The starting design is an antibody Fv modelled against the chi subunit of DNA polymerase III from a gammaproteobacterium, and it sits on the target mainly through its VL loops. All structures and binding effects described here are inferred by computation, and none is observed in an experiment.

Target: MTQIDFYILQAGAGQSRMDFAIRLTEKLYRDGRRVHLHAGDSAMLNALDSGLWQNRDISFIPHEIADAPLTDCPVTLGTGAFTGAEEVLVNLAENVPEFFSRMERVVEIIDTAAPDVAAGRDRYRYYRDRGYPLKNHSIPSSKPS

Starting design: VH: EVQLLESGGGLVQPGGSLRLSCAASGFTISDYDMSWVRQAPGKGLEWVSAIEKDDGSTYYADSVKGRFTISRDNSKNTLYLQMNSLRAEDTAVYYCAKDHSRLDYWGQGTLVTVSS VL: DIQMTQSPSSLSASVGDRVTITCRASQSIAFFLNWYQQKPGKAPKLLIYAADDLHSGVPSRFSGSGSGTDFTLTISSLQPEDFATYYCQQQTDSTTLTFGQGTKVEIK

A model of the two together, with the target as the first chain:
Amino acid sequence: MTQIDFYILQAGAGQSRMDFAIRLTEKLYRDGRRVHLHAGDSAMLNALDSGLWQNRDISFIPHEIADAPLTDCPVTLGTGAFTGAEEVLVNLAENVPEFFSRMERVVEIIDTAAPDVAAGRDRYRYYRDRGYPLKNHSIPSSKPS
Amino acid sequence: EVQLLESGGGLVQPGGSLRLSCAASGFTISDYDMSWVRQAPGKGLEWVSAIEKDDGSTYYADSVKGRFTISRDNSKNTLYLQMNSLRAEDTAVYYCAKDHSRLDYWGQGTLVTVSS
Amino acid sequence: DIQMTQSPSSLSASVGDRVTITCRASQSIAFFLNWYQQKPGKAPKLLIYAADDLHSGVPSRFSGSGSGTDFTLTISSLQPEDFATYYCQQQTDSTTLTFGQGTKVEIK
């Protein structure tokens, strides 16, 4: 059953949902994981595409805009339906995409300093009401060493 | 039906040790995060420790870190709290609780009294 | 770590009164706030989770509101059985929990 991981960006963390999604995708890619990023609209899709190609500190992340898994490109982006399954879905849309349940894991991101917390609550309720396993992660971590 | 039953409380001298048990029924303990929460007489609730369902990672409040150890035995469906180097301020009722983004089921508690 | 501060520490109210209890977090916890009721000599019981979701079997006179740092528990018409202590609790990280200090509600 799909695992749902909510990442909660604390005030003063210095990064947006988009920035966090790109950094998380980089980590997952380096770990050999397959990732589909779901954008809410074309503007967000273009910003993700640009952000993943920009060599900020360390590397580009090879990726393609696609509506299905690619054999030789483990990172895909899209705004609409996605055919098939992947390891990780990173959801940046306002709503939960229909295809989420074909994934092993869904990453949800809430920026506590942004006005979209209400939409994040609605997505949380959507998963909870359907019985999916949920886990919350503070960014930065509040866990003691 | 979900039930949690704490045991192992009692009277102990400062510097002593106790091991608390929490027997779970109606669910599989390794499917959920589990917590210990304590309440000193006449005081509020204080979170003590938690264990994660996935990798079994353990977490502790600063007040007990280094002295208490949370663990579980999945074959007995039982949660444990090993309490060492006990102090008078550890006197409390200790509850175990099942966690699914909220503490939805609690045991009835077991009293630990640390007194000379 | 995240500090939770409840107000007031105690209150007295009459049956039928609207009662409001507040909980403030030292940093944003989004909506990951739970409310518990504890009667003397009993274990706590969950009332509200995720700031405003009513737990199964909880009377509809209880409601929660808020997000970010400021949260409210409301009892719309206080009943004699609502004499208890109420705790808020944050769970922004699933494995690190913090309680408020409690609010004692006394029926006059």

Residues are numbered sequentially along each chain. VL CDR-L1 rests on a patch formed by the target's Ile8, Ile110 and Tyr124, CDR-L2 faces a helix bearing Arg121, Arg125 and Arg128, and CDR-L3 runs beside the strand containing Asn136. VH reaches the target's Tyr124, Lys135 and Lys143. Each mutant is compared with the working design, the best one so far.

VL Asp93, in CDR-L3, only grazes the target around Asn136, Ser138 and Lys143. How is Asp93Leu predicted to fare? It fares far worse. No reliable pose emerges, so its contacts cannot be read. A greasy side chain may be a poor fit for these polar surroundings.

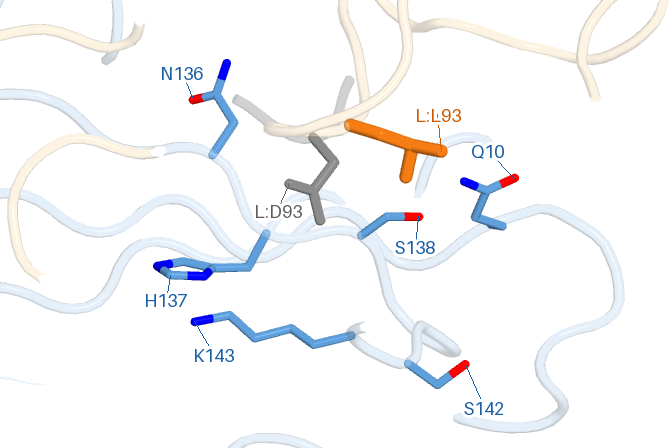
VL Asp93Leu near the target's Asn136, His137, Ser138 and Lys143, with the old side chain gray, the new one orange and target residues blue. Here and below, any dashes link polar atoms that lie close in one sampled model; the text counts only contacts that most of the models share.

VL Phe32, in CDR-L1, lies against the target's Ile8, Ile110, Tyr124 and Asn136. Does Phe32Ile make a better or a worse binder in the model? A worse one. Isoleucine keeps only the contact with Asn136, probably because it is too short to span the hydrophobic patch as the ring does.

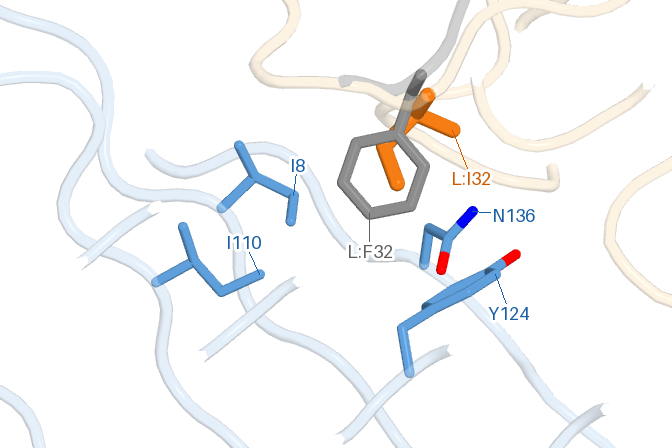
VL Phe32Ile with the target's Ile8, Ile110, Tyr124 and Asn136.

VH Asp54, in CDR-H2, has no lasting contact with the target. Does Asp54Tyr push predicted affinity up or down? Down. Tyrosine just brushes the target's Gln3, and VH Arg102 now sits near the like-charged target Arg128. That repulsion, or the loss of an acid near a basic surface, may contribute.

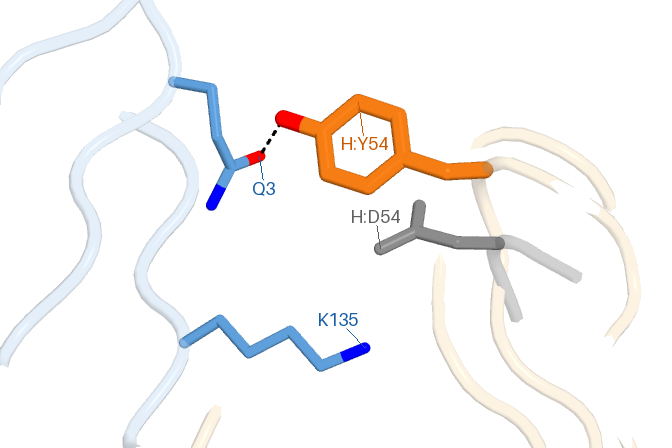
VH Asp54Tyr with the target's Gln3 and Lys135.

VL Phe31, in CDR-L1, nestles against the target's Ile110, Gly120, Arg121 and Tyr124. Would Phe31Trp be expected to bind any differently? Yes, more strongly. Tryptophan keeps those contacts and adds the target's Val117. The larger ring seems to fill the site better, outweighing a lost salt bridge between VL Asp53 and the target's Arg125. Trp31 joins the working design.

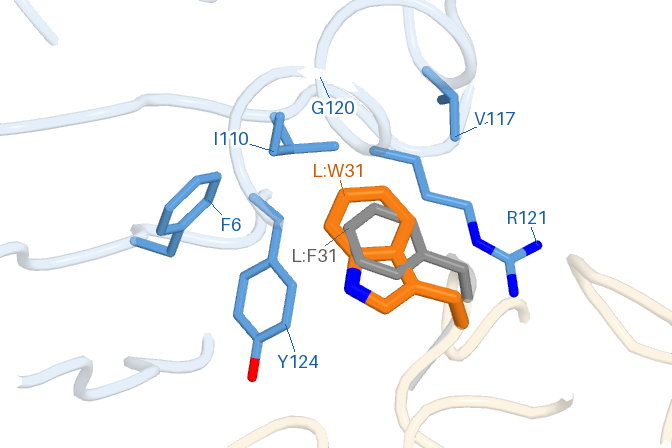
VL Phe31Trp among the target's Ile110, Val117, Gly120, Arg121 and Tyr124.

VL Ser94, in CDR-L3, hydrogen-bonds to the backbone of the target's Asn136, partly through its own backbone. What happens to modelled binding with Ser94Arg? It gets much weaker. Those bonds disappear, arginine presses against the target's Lys135, and VL Thr92 leaves the target's Ile8. Bulk and charge repulsion probably dislodge the loop.

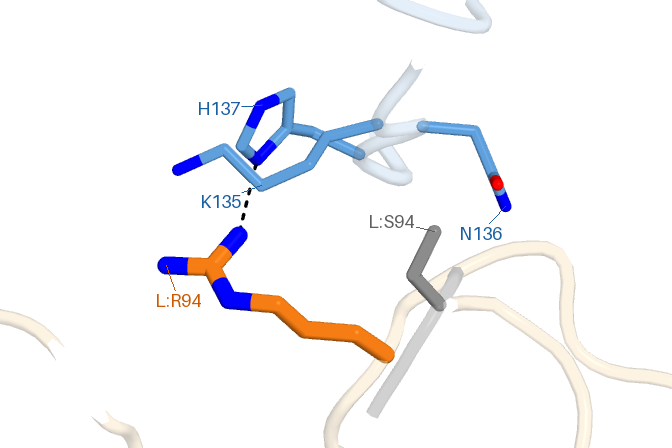
VL Ser94Arg beside the target's Lys135, Asn136 and His137.

VL Asp52, in CDR-L2, forms salt bridges with the target's Arg121 and Arg125. Is the Asp52Glu mutant predicted to be the better binder? No, it is comparable. Glutamate keeps the bridges and also lies along Arg121, so either acid appears to reach. Asp52 stays for now.

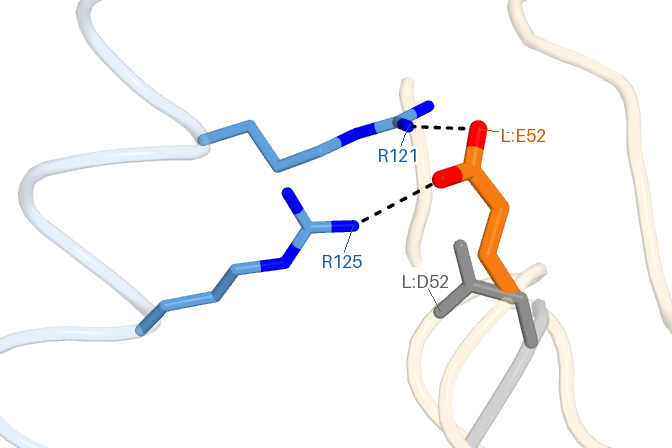
VL Asp52Glu with the target's Arg121 and Arg125.

VL Thr96, in CDR-L3, makes glancing contact with the target's Ser142. How does Thr96Ser fare in the prediction? About equally. Serine touches Ser142 just as lightly, suggesting that the missing methyl group contributes little.

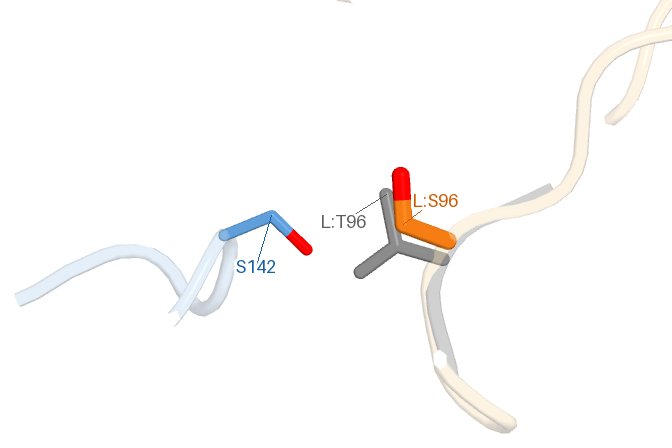
VL Thr96Ser near the target's Ser142.

In the working design, VL Asp93 now hydrogen-bonds with the target's Ser138, including its backbone. Is Asp93His computed to give a better or a worse binder? A far worse one. Histidine leans on the target's His137 and Ser138 without those bonds, and VL Thr92 loses the target's Ile8. Taken with the leucine result, this suggests that a small acidic side chain helps seat the loop.

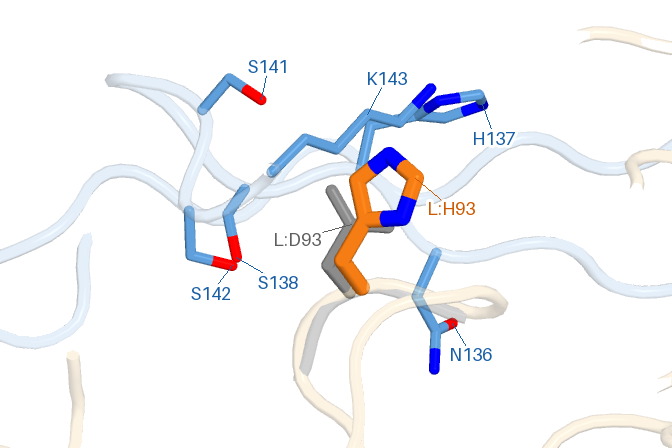
VL Asp93His with the target's Asn136, His137, Ser138 and Lys143.

VL Thr92, in CDR-L3, rests on the target's Ile8. Which way does Thr92Val move predicted affinity? Up. Valine keeps that contact and adds a backbone hydrogen bond to the target's Asn136, while VL Ser94 gains a bond to Asn136 and VL Ser28 one to the target's Gln10. Swapping a hydroxyl for a methyl preserves the shape and probably suits the nonpolar isoleucine. Val92 is carried forward.

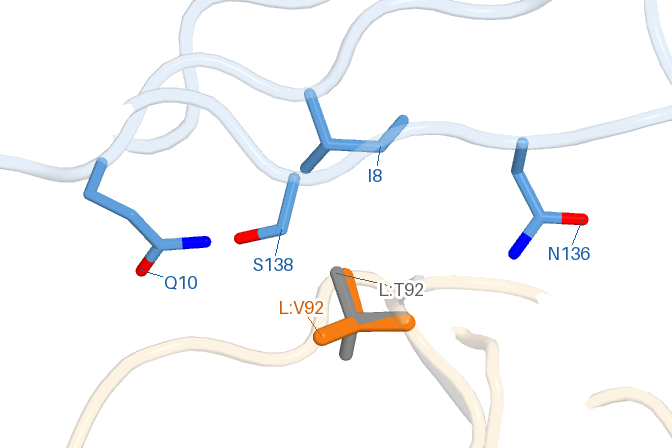
VL Thr92Val with the target's Ile8, Gln10, Asn136 and Ser138.

VH Ser57, in CDR-H2, makes no consistent contact with the target. Would Ser57Thr change modelled binding? Essentially not. Threonine also stays clear of the target, and a hydrogen bond from VL Thr96 to the target's Ser142 disappears at no evident cost.

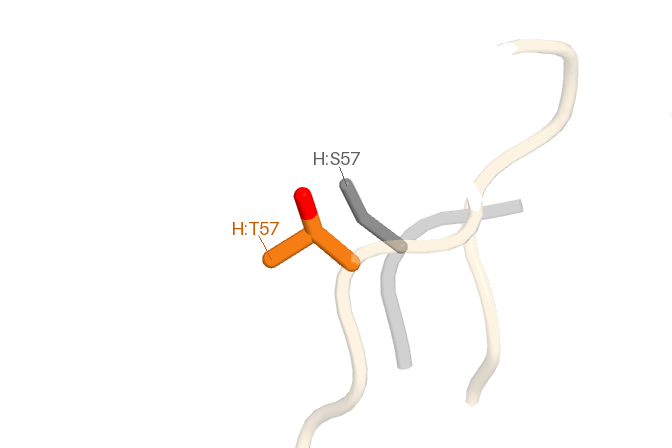
VH Ser57Thr, with no target residue close enough to be drawn.

VL Asp52 still pairs with the target's Arg121 and Arg125. What is expected to happen to binding with Asp52Lys? It is roughly unchanged. Lysine loses the salt bridges but lies against Arg121. Perhaps these bridges are worth little, or the new packing offsets their loss; the contacts do not settle it.

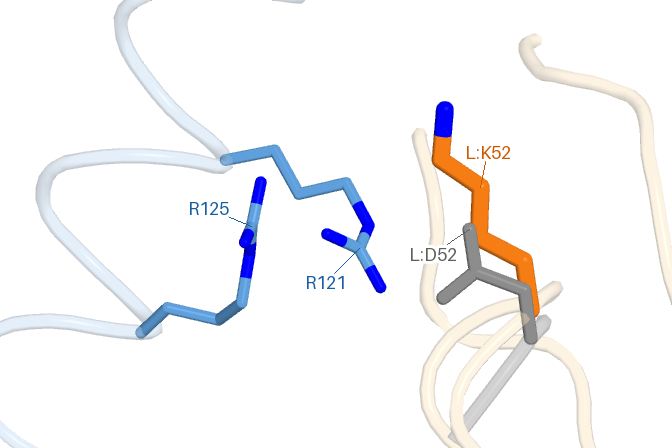
VL Asp52Lys with the target's Arg121 and Arg125.

VL Thr95, in CDR-L3, has no steady partner on the target. Is Thr95Trp predicted to bind better? No, about as well. The ring settles against the target's Lys135 and His137, and VH Asp54 gains a salt bridge to Lys135. Added contact on this polar surface apparently brings no net benefit, and Thr95 stays.

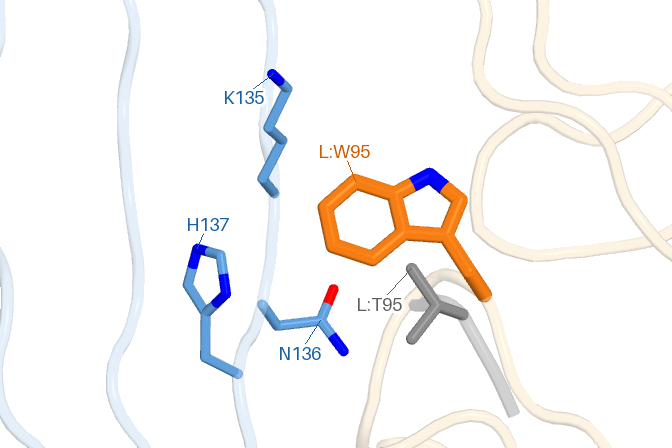
VL Thr95Trp with the target's Lys135, Asn136 and His137.

VL Ser28 touches the target's Thr112 and bonds through its backbone to Gln10, while VL Trp31 covers the target's Phe6, Ile110, Val117, Gly120, Arg121 and Tyr124. How are Ser28Thr and Trp31Tyr together predicted to fare? Far worse. Threonine touches Gln10 and Thr112 but loses the bond. Tyrosine hydrogen-bonds to the backbone of Gly120 and Arg121 but gives up Phe6 and Ile110, and CDR-L3 loses bonds to the target's Asn136 and Ser138. Poorer hydrophobic filling is plausible, though neither replacement is tested alone.

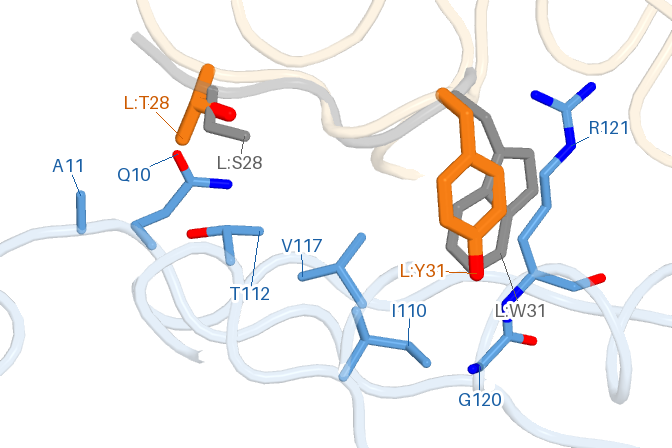
VL Ser28Thr and Trp31Tyr with the target's Gln10, Ile110, Thr112, Val117, Gly120 and Arg121.

VL Ala30, in CDR-L1, scarcely reaches the target's Ile8, and VL Asp52 bridges to the target's Arg121 and Arg125. Do Ala30Leu and Asp52Glu make a better or a worse predicted binder? A better one. Leucine fits against the target's Ile8, Ile110, Thr112 and Val117, and glutamate keeps the bridges, although some contacts of VL Trp31, Ser94 and Thr96 lapse. Since Asp52Glu alone was neutral in an earlier design, leucine's added packing is the likelier cause. Both enter the working design.

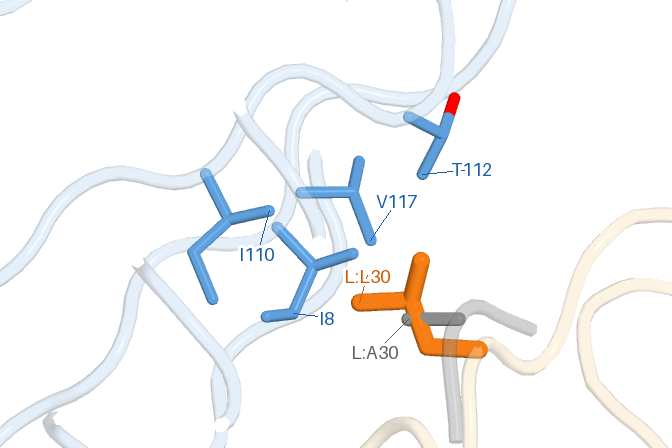
VL Ala30Leu with the target's Ile8, Ile110, Thr112 and Val117.

In CDR-L3, VL Gln91 now only skims the target's Asn136, and VL Thr95 has no regular contact. Do Gln91Asn and Thr95Asp raise or lower computed affinity? Neither, it seems. Asn91 makes a backbone hydrogen bond to Asn136 and Asp95 a salt bridge to the target's Lys135, but VL Asp93 loses contacts with the target's Ser138. Gains and losses may cancel, and the pair is not kept.

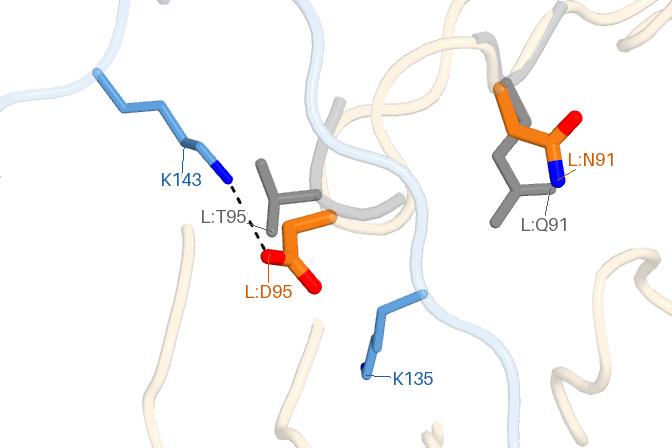
VL Gln91Asn and Thr95Asp with the target's Lys135 and Lys143.

In CDR-L2, VL Glu52 pairs with the target's Arg121 and Arg125, and VL Asp53 with its Arg128. Would Glu52Arg with Asp53Ile be expected to bind differently? Yes, far more weakly. Arg52 faces like charges, Ile53 hardly meets Arg128, and VL Tyr49 loses its contact with Arg128. Because lysine was tolerated at 52, a positive charge there is not a sufficient explanation. Losing both acids may matter, but the replacements' effects cannot be separated.

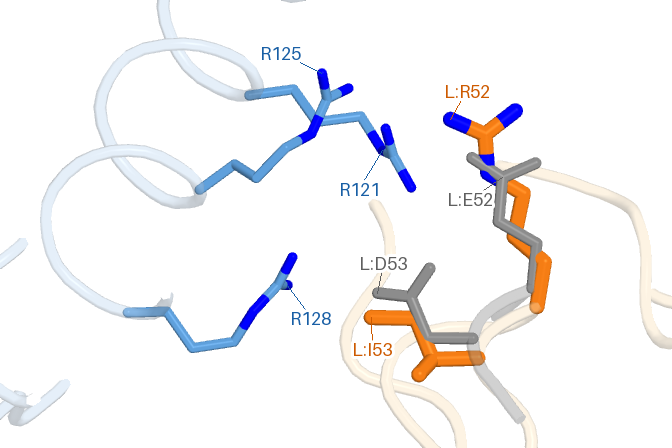
VL Glu52Arg and Asp53Ile facing the target's Arg121, Arg125 and Arg128.

The best design overall carries VL Ala30Leu, Phe31Trp, Asp52Glu and Thr92Val, with VH unchanged. It is predicted to bind far better than the starting design, with a confidently modelled interface.

Final design: VH: EVQLLESGGGLVQPGGSLRLSCAASGFTISDYDMSWVRQAPGKGLEWVSAIEKDDGSTYYADSVKGRFTISRDNSKNTLYLQMNSLRAEDTAVYYCAKDHSRLDYWGQGTLVTVSS VL: DIQMTQSPSSLSASVGDRVTITCRASQSILWFLNWYQQKPGKAPKLLIYAAEDLHSGVPSRFSGSGSGTDFTLTISSLQPEDFATYYCQQQVDSTTLTFGQGTKVEIK

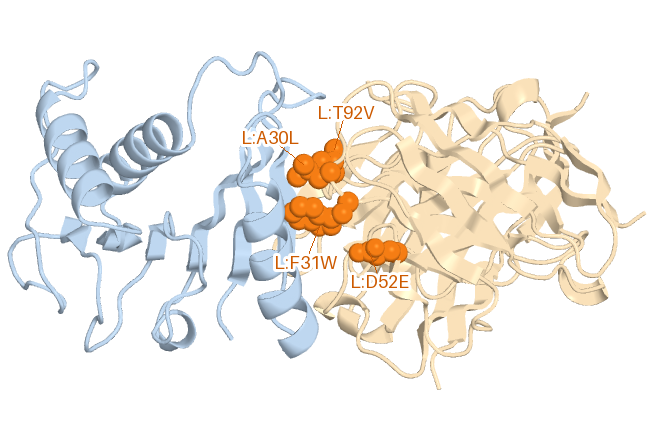
The whole final complex, with the target pale blue, the binder pale orange and the side chains that differ from the start as orange spheres.

Against this target, the predictions favor thorough hydrophobic coverage of Ile8, Ile110, Val117 and Tyr124, using leucine at VL 30, tryptophan at 31, phenylalanine at 32 and valine at 92. Beside the target's Asn136 and Ser138, they favor small hydrogen-bonding residues, aspartate at VL 93 and serine at 94. Facing the arginine-rich helix, they favor keeping some acidity in CDR-L2: VL 52 tolerates aspartate, glutamate or lysine while Asp53 is present. VL 95, VL 96 and VH 57 appear indifferent to the replacements tried. The predictions argue against smaller side chains in place of the CDR-L1 aromatics, bulky residues at VL 93 or 94, tyrosine at VH 54, and removing both CDR-L2 acids together.